Biochemist: This site asks a binder for two kinds of chemistry at once. There is a greasy patch of aromatic and aliphatic side chains, and beside it a polar edge with arginines and acids. How does one antibody serve both? The target is a nuclear transport factor 2 family protein from Rhodococcus corynebacterioides, and the binder is an antibody Fv.
Target sequence: MVPDRHGCGGGHRAAIETWMAEAVSGSPFTYTAEFTGATATDTGVEVRQHLEGDFPGGVVDLHYRFRMDGALIGRVVIEP
Starting antibody, our first baseline: VH: EVQLVESGGGLVQPGGSLRLSCAASGFTLSNSAIHWVRQAPGKGLEWVASILVIFGVTYYADSVKGRFTISADTSKNTAYLQMNSLRAEDTAVYYCARESDDPSDGGALYYWGQGTLVTVSS VL: DIQMTQSPSSLSASVGDRVTITCRASQSVSNWLAWYQQKPGKAPKLLIYSATSLQSGVPSRFSGSRSGTDFTLTISSLQPEDFATYYCQQDYSEPFTFGQGTKVEIK

The predicted pose of the binder on its target:
Amino acid sequence: MVPDRHGCGGGHRAAIETWMAEAVSGSPFTYTAEFTGATATDTGVEVRQHLEGDFPGGVVDLHYRFRMDGALIGRVVIEP
Amino acid sequence: EVQLVESGGGLVQPGGSLRLSCAASGFTLSNSAIHWVRQAPGKGLEWVASILVIFGVTYYADSVKGRFTISADTSKNTAYLQMNSLRAEDTAVYYCARESDDPSDGGALYYWGQGTLVTVSS
Amino acid sequence: DIQMTQSPSSLSASVGDRVTITCRASQSVSNWLAWYQQKPGKAPKLLIYSATSLQSGVPSRFSGSRSGTDFTLTISSLQPEDFATYYCQQDYSEPFTFGQGTKVEIK
Repeated sequence: MVPDRHGCGGGHRAAIETWMAEAVSGSPFTYTAEFTGATATDTGVEVRQHLEGDFPGGVVDLHYRFRMDGALIGRVVIEP
Repeated sequence: EVQLVESGGGLVQPGGSLRLSCAASGFTLSNSAIHWVRQAPGKGLEWVASILVIFGVTYYADSVKGRFTISADTSKNTAYLQMNSLRAEDTAVYYCARESDDPSDGGALYYWGQGTLVTVSS
Repeated sequence: DIQMTQSPSSLSASVGDRVTITCRASQSVSNWLAWYQQKPGKAPKLLIYSATSLQSGVPSRFSGSRSGTDFTLTISSLQPEDFATYYCQQDYSEPFTFGQGTKVEIK
């Protein structure tokens, strides 16, 4: 889920939303994710989410640092 | 203390299979990205694969796509590299590595295991 | 794929020499380039992250710089423990390619 209203660039939204959907469907865990913010960066966007689920620890606030390569995602860096 | 320990290397014939393990301690694997990097004898480093463990999202070098599978078992705090259809050019020391905890590091590989040797030879 | 062209492939130098190693990316990687040191039989060790930032515990004689797609690792005064092979890696976009390496040997 990539909210455009929270600072994501419109051209990057589709790629990020696709990535997020694939991450949810492919995850070995069942979790809920609450969007808590987004910030534009020099080479992409930082998305923040609060996750709760059956992964170890059960709760985490994650930063997703997307590095865009044109319209495609080149890399995602995940940090709690 | 973060530690990564690889195991499972050995001698295997071309066309064979081998599974490498990367046992993690000092951190929770599910919160991390784990990479495999290999180095053929006397040659440079080659990135092989990575996994975002909590999401099960995987990336592969073209040279191994379709033959190698990276995975993780969070109950054992261990990542794996399943290597199928092995070729002589897959002969290398295989390292597992983890990205830094510091967001300013941009995902550079700060933590490395000691490596495990895979030899593919008839 | 982003190619990382590293030069020279090897060099010989004396203790106290200033050593410069370069790495060129085939396209922009912003600042997301790392430098690693590797000694024989050992895993690589991170020296520089984000092109210019010195990793904690790494001696201040090591520095990194960027000009566009050209990146430089400099050792201001080579020490005996610096004889090793050095690699750059872009970590901007998958596949996260390494340069070919630069072997620094004692003269």

Structural biologist: Numbering runs sequentially along each chain, with H: and L: marking the antibody's. Structures and binding outcomes alike are computed, not measured, and may be mistaken. In the starting model, H:F55 sits in the greasy patch, among the target's W19, A23, Y31, L51, L62, Y64 and I78. H:E99 and L:D91 face the arginines, target R67 and R75.

Biochemist: Take H:T28F in CDR-H1 with H:D102Y in CDR-H3. What happens?

Structural biologist: The variant is about level with the baseline as a predicted binder, so the baseline stays. H:T28 only grazes target P56 and H:D102 only grazes target E79; neither replacement holds a lasting contact. H:F55 also loses target L51, and the backbone H-bonds from H:G106 to target R67 and from H:G107 to target R75 disappear. The contacts don't explain why those losses cost so little.

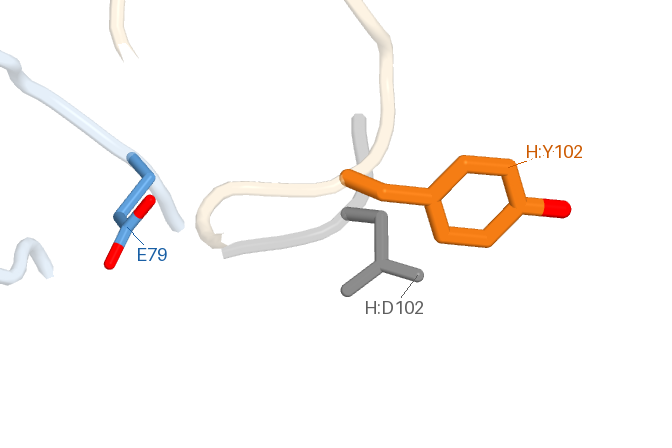
Close-up of H:D102Y near target E79, with the old side chain gray, the new one orange and the target's residues blue. These views use one predicted model apiece and draw its polar contacts as dashes; only those that persist from model to model count as bonds in the text.

Biochemist: Next, four edits: H:N31D in CDR-H1, H:F55W in CDR-H2, H:D101V in CDR-H3 and L:D91L in CDR-L3.

Structural biologist: This is a poorer predicted binder, and the baseline is kept. The variant has no reliable modelled placement, so only the old contacts can be read. H:F55 fills the greasy patch and shares a backbone-to-backbone H-bond with target S27, while L:D91 forms salt bridges with target R67 and R75. H:N31 and H:D101 are peripheral, near target V60 and P80 and target E79. Leucine's lack of charge beside two arginines may hurt, but four edits share the result.

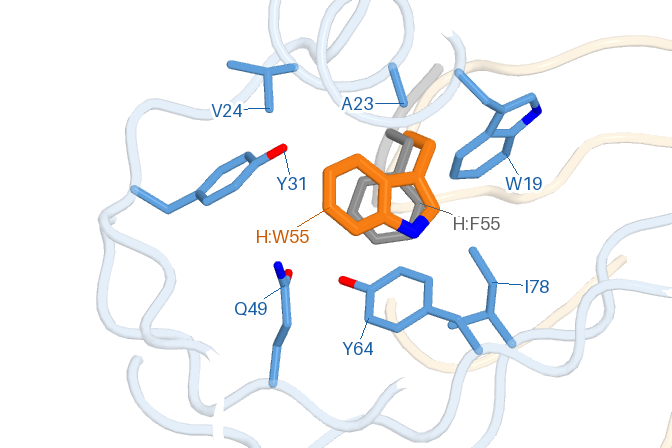
Close-up of H:F55W with target W19, A23, V24, Y31, Q49, Y64 and I78.

Biochemist: And H:S100T in CDR-H3 with L:S30E in CDR-L1?

Structural biologist: Again the variant is a poorer predicted binder, and nothing is carried forward. H:S100 has no lasting contact with the target, and L:S30 merely approaches target T43. Since the model gives no dependable position for the new side chains, the contacts don't explain the drop.

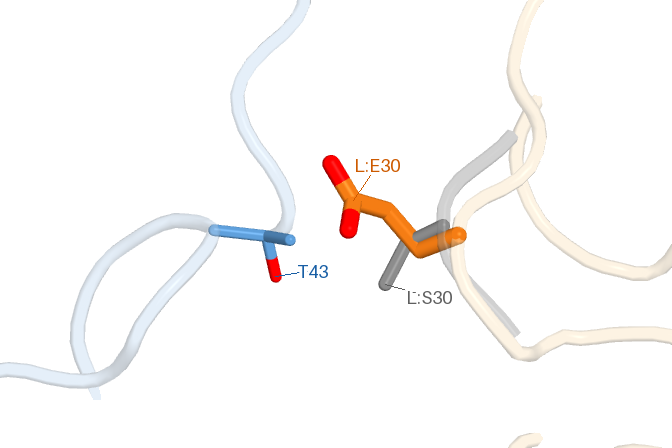
Close-up of L:S30E near target T43.

Biochemist: What about H:L52F in CDR-H2 together with H:G106A in CDR-H3?

Structural biologist: Predicted binding is poorer, so the baseline holds. H:L52 packs against target W19 and I78, and H:G106 gives a backbone H-bond to target R67. The variant's own contacts can't be trusted. Phenylalanine is bulkier than leucine and may fit less well there; that is an inference, and H:G106A could equally be involved.

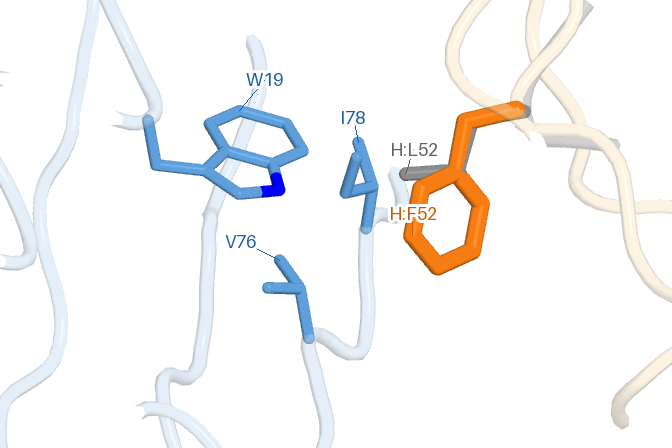
Close-up of H:L52F with target W19, V76 and I78.

Biochemist: Now the polar edge: H:E99D and H:D101G in CDR-H3, L:W32Y in CDR-L1 and L:D91A in CDR-L3.

Structural biologist: The four edits together make a poorer predicted binder, and the baseline is unchanged. H:E99 pairs with target R75, L:W32 packs on target R67, and L:D91 reaches both arginines through its charge and its backbone. H:D101 has little to lose, only a light touch on target E79. Alanine removes the L:D91 charge, a plausible cost, but with no trustworthy pose the blame can't be divided.

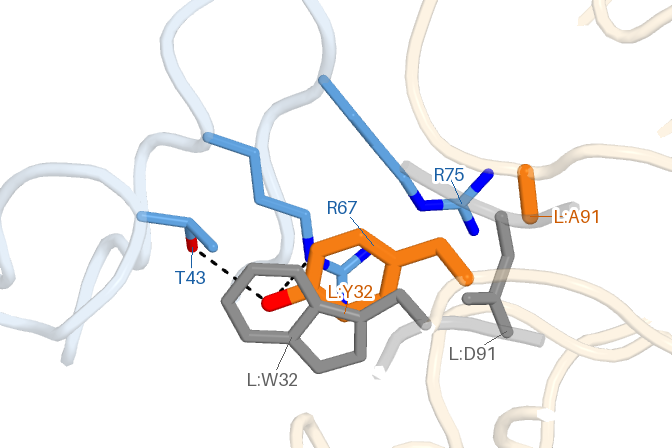
Close-up of L:D91A and L:W32Y with target T43, R67 and R75.

Biochemist: Then H:S30D in CDR-H1 and H:G56R in CDR-H2.

Structural biologist: That pair is also a poorer predicted binder, and the baseline remains. H:S30 packs on target P56, while H:G56 lies close to target G26 and P28. No settled arrangement emerges for the variant. Arginine is far larger than glycine, so crowding is a reasonable suspicion, though H:S30D changes at the same time.

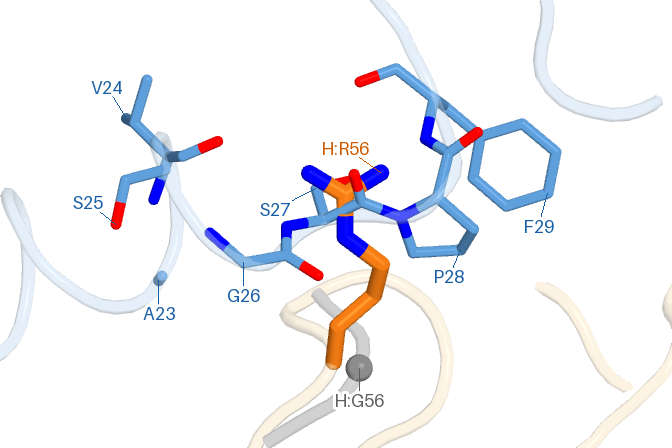
Close-up of H:G56R, laid onto the earlier design's pose, with target A23, V24, S25, G26, S27, P28 and F29.

Biochemist: Consider H:N31L in CDR-H1 and H:G106R in CDR-H3.

Structural biologist: This one is a far better predicted binder and becomes the new baseline. H:N31 had only skimmed target V60 and P80; H:L31 packs on both. H:R106 keeps the backbone H-bond to target R67 and adds packing on target V77 and E79. Leucine suits a nonpolar neighborhood better than asparagine, which may help, but the two edits aren't separated.

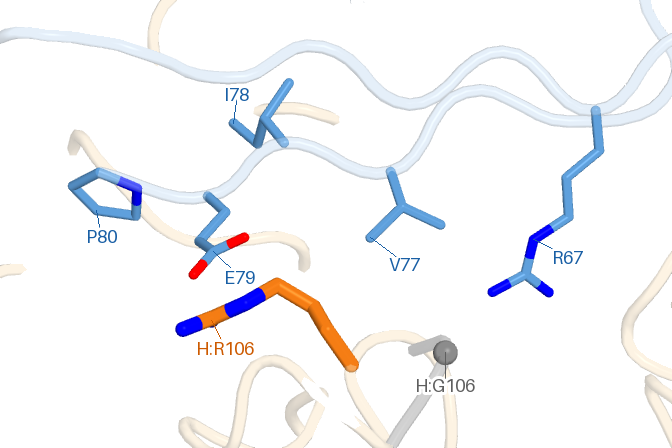
Close-up of H:G106R with target R67, V77, I78, E79 and P80.

Biochemist: On the light chain, L:W32Y in CDR-L1 and L:Y92P in CDR-L3?

Structural biologist: A poorer predicted binder results, so the baseline stands. L:W32 packs on target R67 and H-bonds to target T43; L:Y32 packs on both but loses that H-bond. L:Y92 had packed on target R67 and D69 and H-bonded to the backbone of target M68, whereas L:P92 is only loosely in touch. New salt bridges appear, H:D105 to target R67 and H:R106 to target E79, while H:P103 leaves target E79. The gains evidently don't compensate, and the contacts don't show which edit matters more.

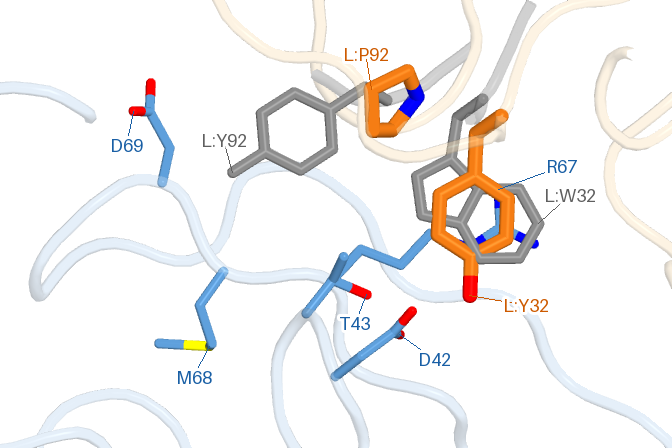
Close-up of L:Y92P and L:W32Y with target D42, T43, R67, M68 and D69.

Biochemist: Four heavy-chain edits next: H:L31Y in CDR-H1, H:Y59N in CDR-H2, and H:E99I and H:R106F in CDR-H3.

Structural biologist: The variant is a far poorer predicted binder, and the baseline is retained. At stake are the packing of H:L31 on target V60 and P80, an H-bond from H:Y59 to target W19, the salt bridge from H:E99 to target R75, and H:R106's contacts with target R67, V77 and E79. The new placement is too uncertain to read. Isoleucine can't pair with an arginine's charge, which probably matters, but it isn't tested alone.

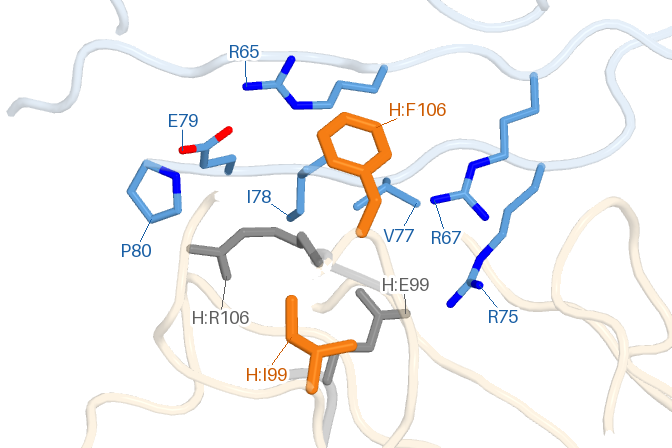
Close-up of H:R106F and H:E99I, laid onto the earlier design's pose, with target R65, R67, R75, V77, I78, E79 and P80.

Biochemist: And two leucines in CDR-L3, L:D91L and L:S93L?

Structural biologist: Far poorer as a predicted binder; the baseline doesn't move. L:D91 offers backbone H-bonds and salt bridges to target R67 and R75, and L:S93 H-bonds to target D69 and packs on target G74. What replaces these is unclear from the model. Leucine can't supply the lost charge, a likely but unisolated part of the cost.

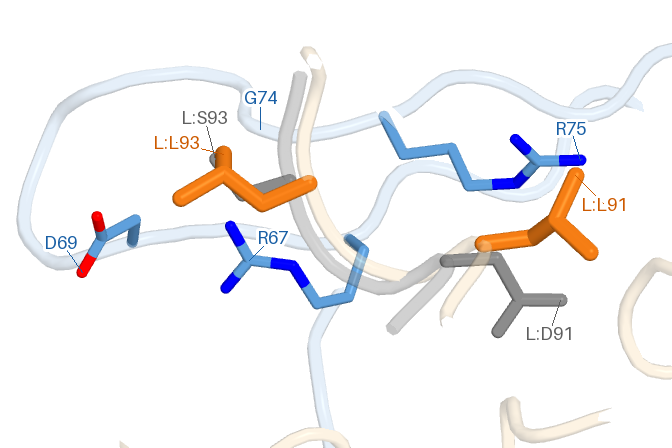
Close-up of L:D91L and L:S93L with target R67, D69, G74 and R75.

Biochemist: Try H:S32R in CDR-H1 with H:G107P in CDR-H3.

Structural biologist: It is a far poorer predicted binder, so the baseline is kept, even though some packing increases. H:R32 trades a faint touch on target I78 for packing on target P80, and H:P107 packs on target R67, R75 and V77. However, H:G107's backbone H-bond to target R75 is gone, as are L:D91's salt bridge to that arginine and H:F55's contact with target L51. The first variant also loses the H:G107 bond without a drop, so that loss alone is a doubtful explanation.

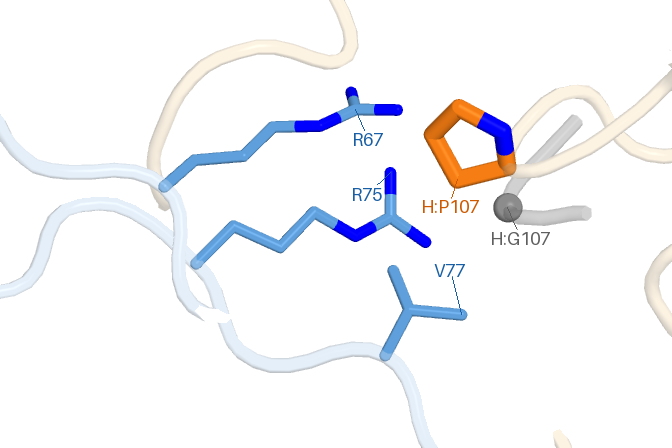
Close-up of H:G107P with target R67, R75 and V77.

Biochemist: H:T28I in CDR-H1 and L:W32S in CDR-L1?

Structural biologist: Here too the variant is a far poorer predicted binder, and the baseline persists. H:I28 stays as marginal to target P56 as H:T28 was. L:S32 loses the H-bond to target T43 and nearly all contact with target R67. H:S30 gains target F29, but H:R106 loses target V77. Serine is small and has no aromatic surface to lay against the arginine, which may explain much of the fall.

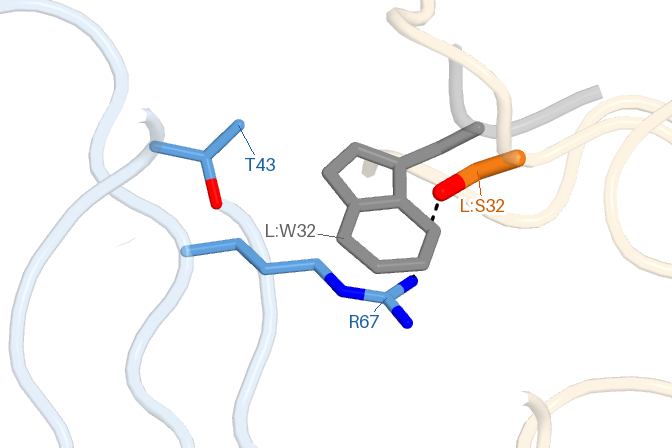
Close-up of L:W32S with target T43 and R67.

Biochemist: Now H:Y59N in CDR-H2, H:R106A in CDR-H3, and L:Y92K and L:E94I in CDR-L3.

Structural biologist: Together they give a better predicted binder, which is the new baseline. Oddly, contacts mostly shrink. H:N59 loses the H-bond to target W19, H:A106 keeps its backbone H-bond to target R67 but not the packing on target V77 and E79, and L:K92 sits only loosely near the polar edge. L:I94 preserves the backbone-to-backbone H-bond with target G74. The contacts don't explain the gain; they suggest only that the lost ones are dispensable in this combination.

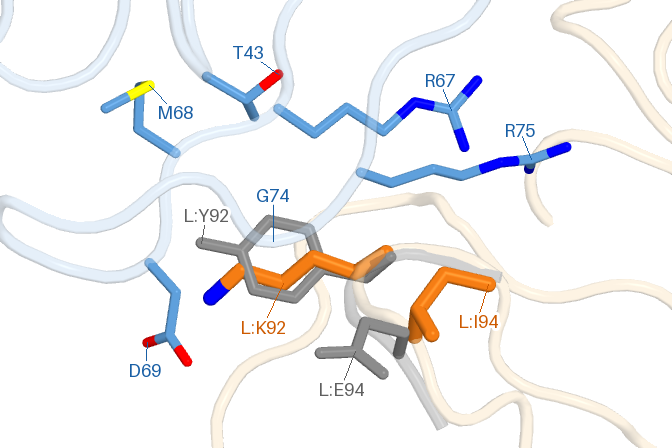
Close-up of L:Y92K and L:E94I with target T43, R67, M68, D69, G74 and R75.

Biochemist: From there, H:T28S in CDR-H1 and L:S93F in CDR-L3.

Structural biologist: The pair is a better predicted binder and is carried forward as the baseline. H:S28 still just brushes target P56. L:S93 had packed on target G74 alone, whereas L:F93 covers target R67, M68, D69 and G74, and L:I94 now packs on target R75. L:W32 gives up its H-bond to target T43, and L:D91 its salt bridge to target R67. The larger aromatic surface plausibly outweighs those losses.

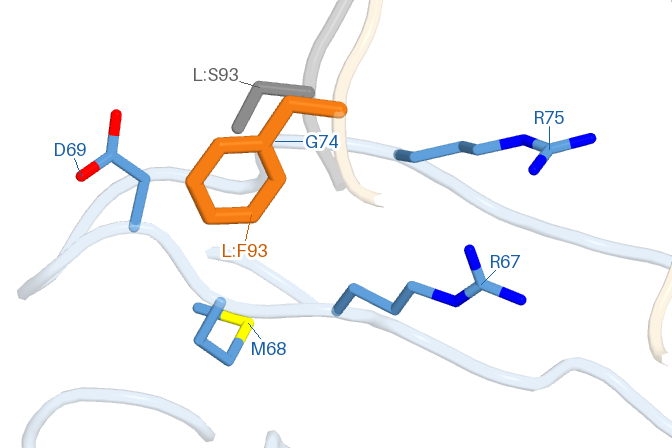
Close-up of L:S93F with target R67, M68, D69, G74 and R75.

Biochemist: What if both aromatics shrink: H:F55I in CDR-H2 and L:F93V in CDR-L3?

Structural biologist: The result is a far poorer predicted binder, and the baseline stays put. H:F55 is the side chain in the greasy patch, and L:F93 spreads over four target residues. The variant can't be placed with confidence. Both replacements are smaller and lack a ring, so lost packing is the natural inference, with no way to apportion it.

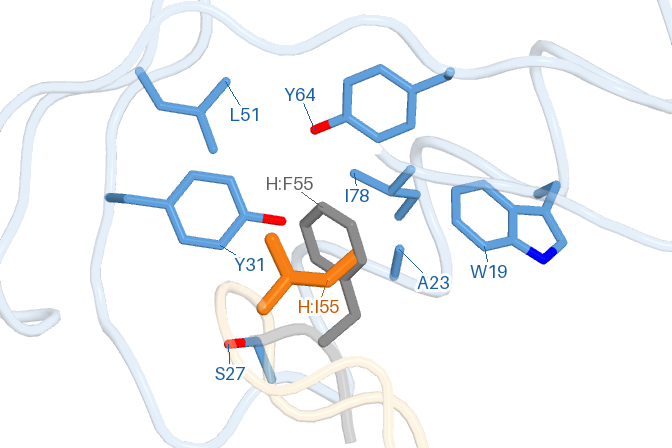
Close-up of H:F55I with target W19, A23, S27, Y31, L51, Y64 and I78.

Biochemist: H:S30D in CDR-H1 again, now with H:L52Y in CDR-H2?

Structural biologist: Also a far poorer predicted binder, leaving the baseline as it was. H:S30 packs on target P56 and H:L52 on target W19 and I78; the replacements have no credible pose. Tyrosine brings more bulk and a polar group to a nonpolar spot, a possible reason, but H:S30D may contribute.

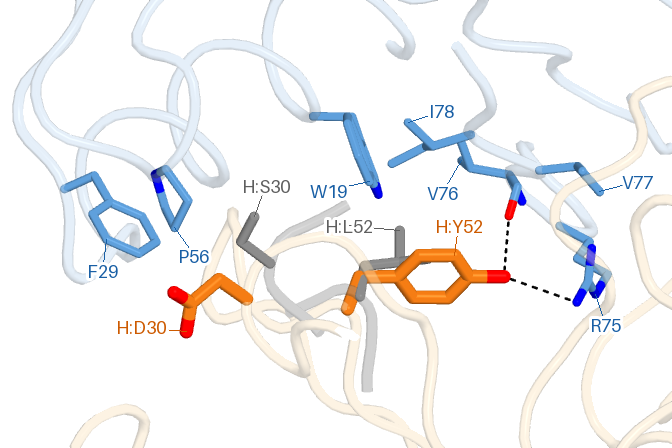
Close-up of H:L52Y and H:S30D with target W19, F29, P56, R75, V76, V77 and I78.

Biochemist: And H:S30H in CDR-H1 with H:I54F in CDR-H2?

Structural biologist: This variant is a better predicted binder and becomes the baseline. H:H30 packs on target F29, F55 and P56 and H-bonds to the backbone of target P56. H:F54 keeps its backbone H-bond to target S27 and its packing on target F55, adding target F29, Y31 and L51. H:L31 loses target V60. More aromatic surface against an aromatic-rich loop probably helps, though the edits arrive together.

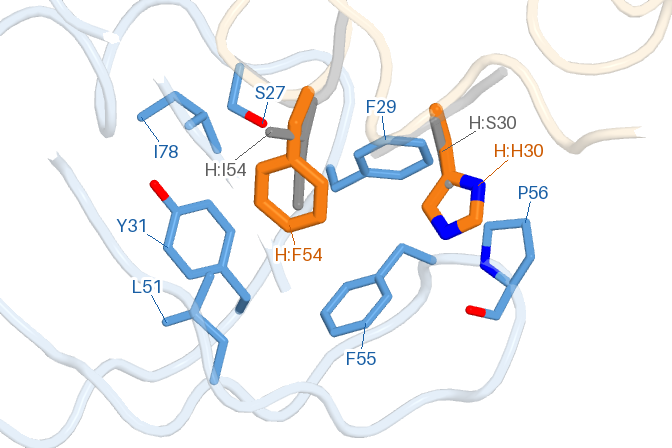
Close-up of H:I54F and H:S30H with target S27, F29, Y31, L51, F55, P56 and I78.

Biochemist: So which design finishes as the best?

Structural biologist: That same variant, a far better predicted binder than the starting antibody.
Final antibody: VH: EVQLVESGGGLVQPGGSLRLSCAASGFSLHLSAIHWVRQAPGKGLEWVASILVFFGVTNYADSVKGRFTISADTSKNTAYLQMNSLRAEDTAVYYCARESDDPSDAGALYYWGQGTLVTVSS VL: DIQMTQSPSSLSASVGDRVTITCRASQSVSNWLAWYQQKPGKAPKLLIYSATSLQSGVPSRFSGSRSGTDFTLTISSLQPEDFATYYCQQDKFIPFTFGQGTKVEIK

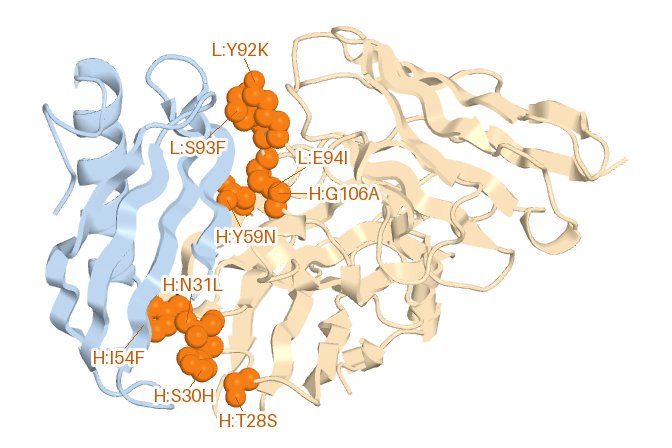
The whole final complex, with the target pale blue, the binder pale orange and the side chains that differ from the start shown as orange spheres.

Biochemist: What does this target want from a binder?

Structural biologist: The predictions favor phenylalanine at H:55 and leucine at H:52 for the greasy patch; every replacement tried there comes out poorer, always alongside other edits. Next to them, they favor aromatics at H:30 and H:54 against target F29, F55 and P56, and leucine at H:31 near target P80. Aspartate at H:30 is best avoided, having failed in two pairings.

At the polar edge, keep the acid at H:99 for target R75 and tryptophan at L:32 over target R67. Keep aspartate at L:91 too, though the final model retains only its backbone H-bonds, so its charge may matter less than it first seems. L:93 favors phenylalanine; leucine and valine there belong to far poorer variants. Small side chains suffice at H:106, while proline at H:107 and arginine at H:56 look risky.

Most of these edits travel in company, so each lesson is a lead to test singly, not a rule.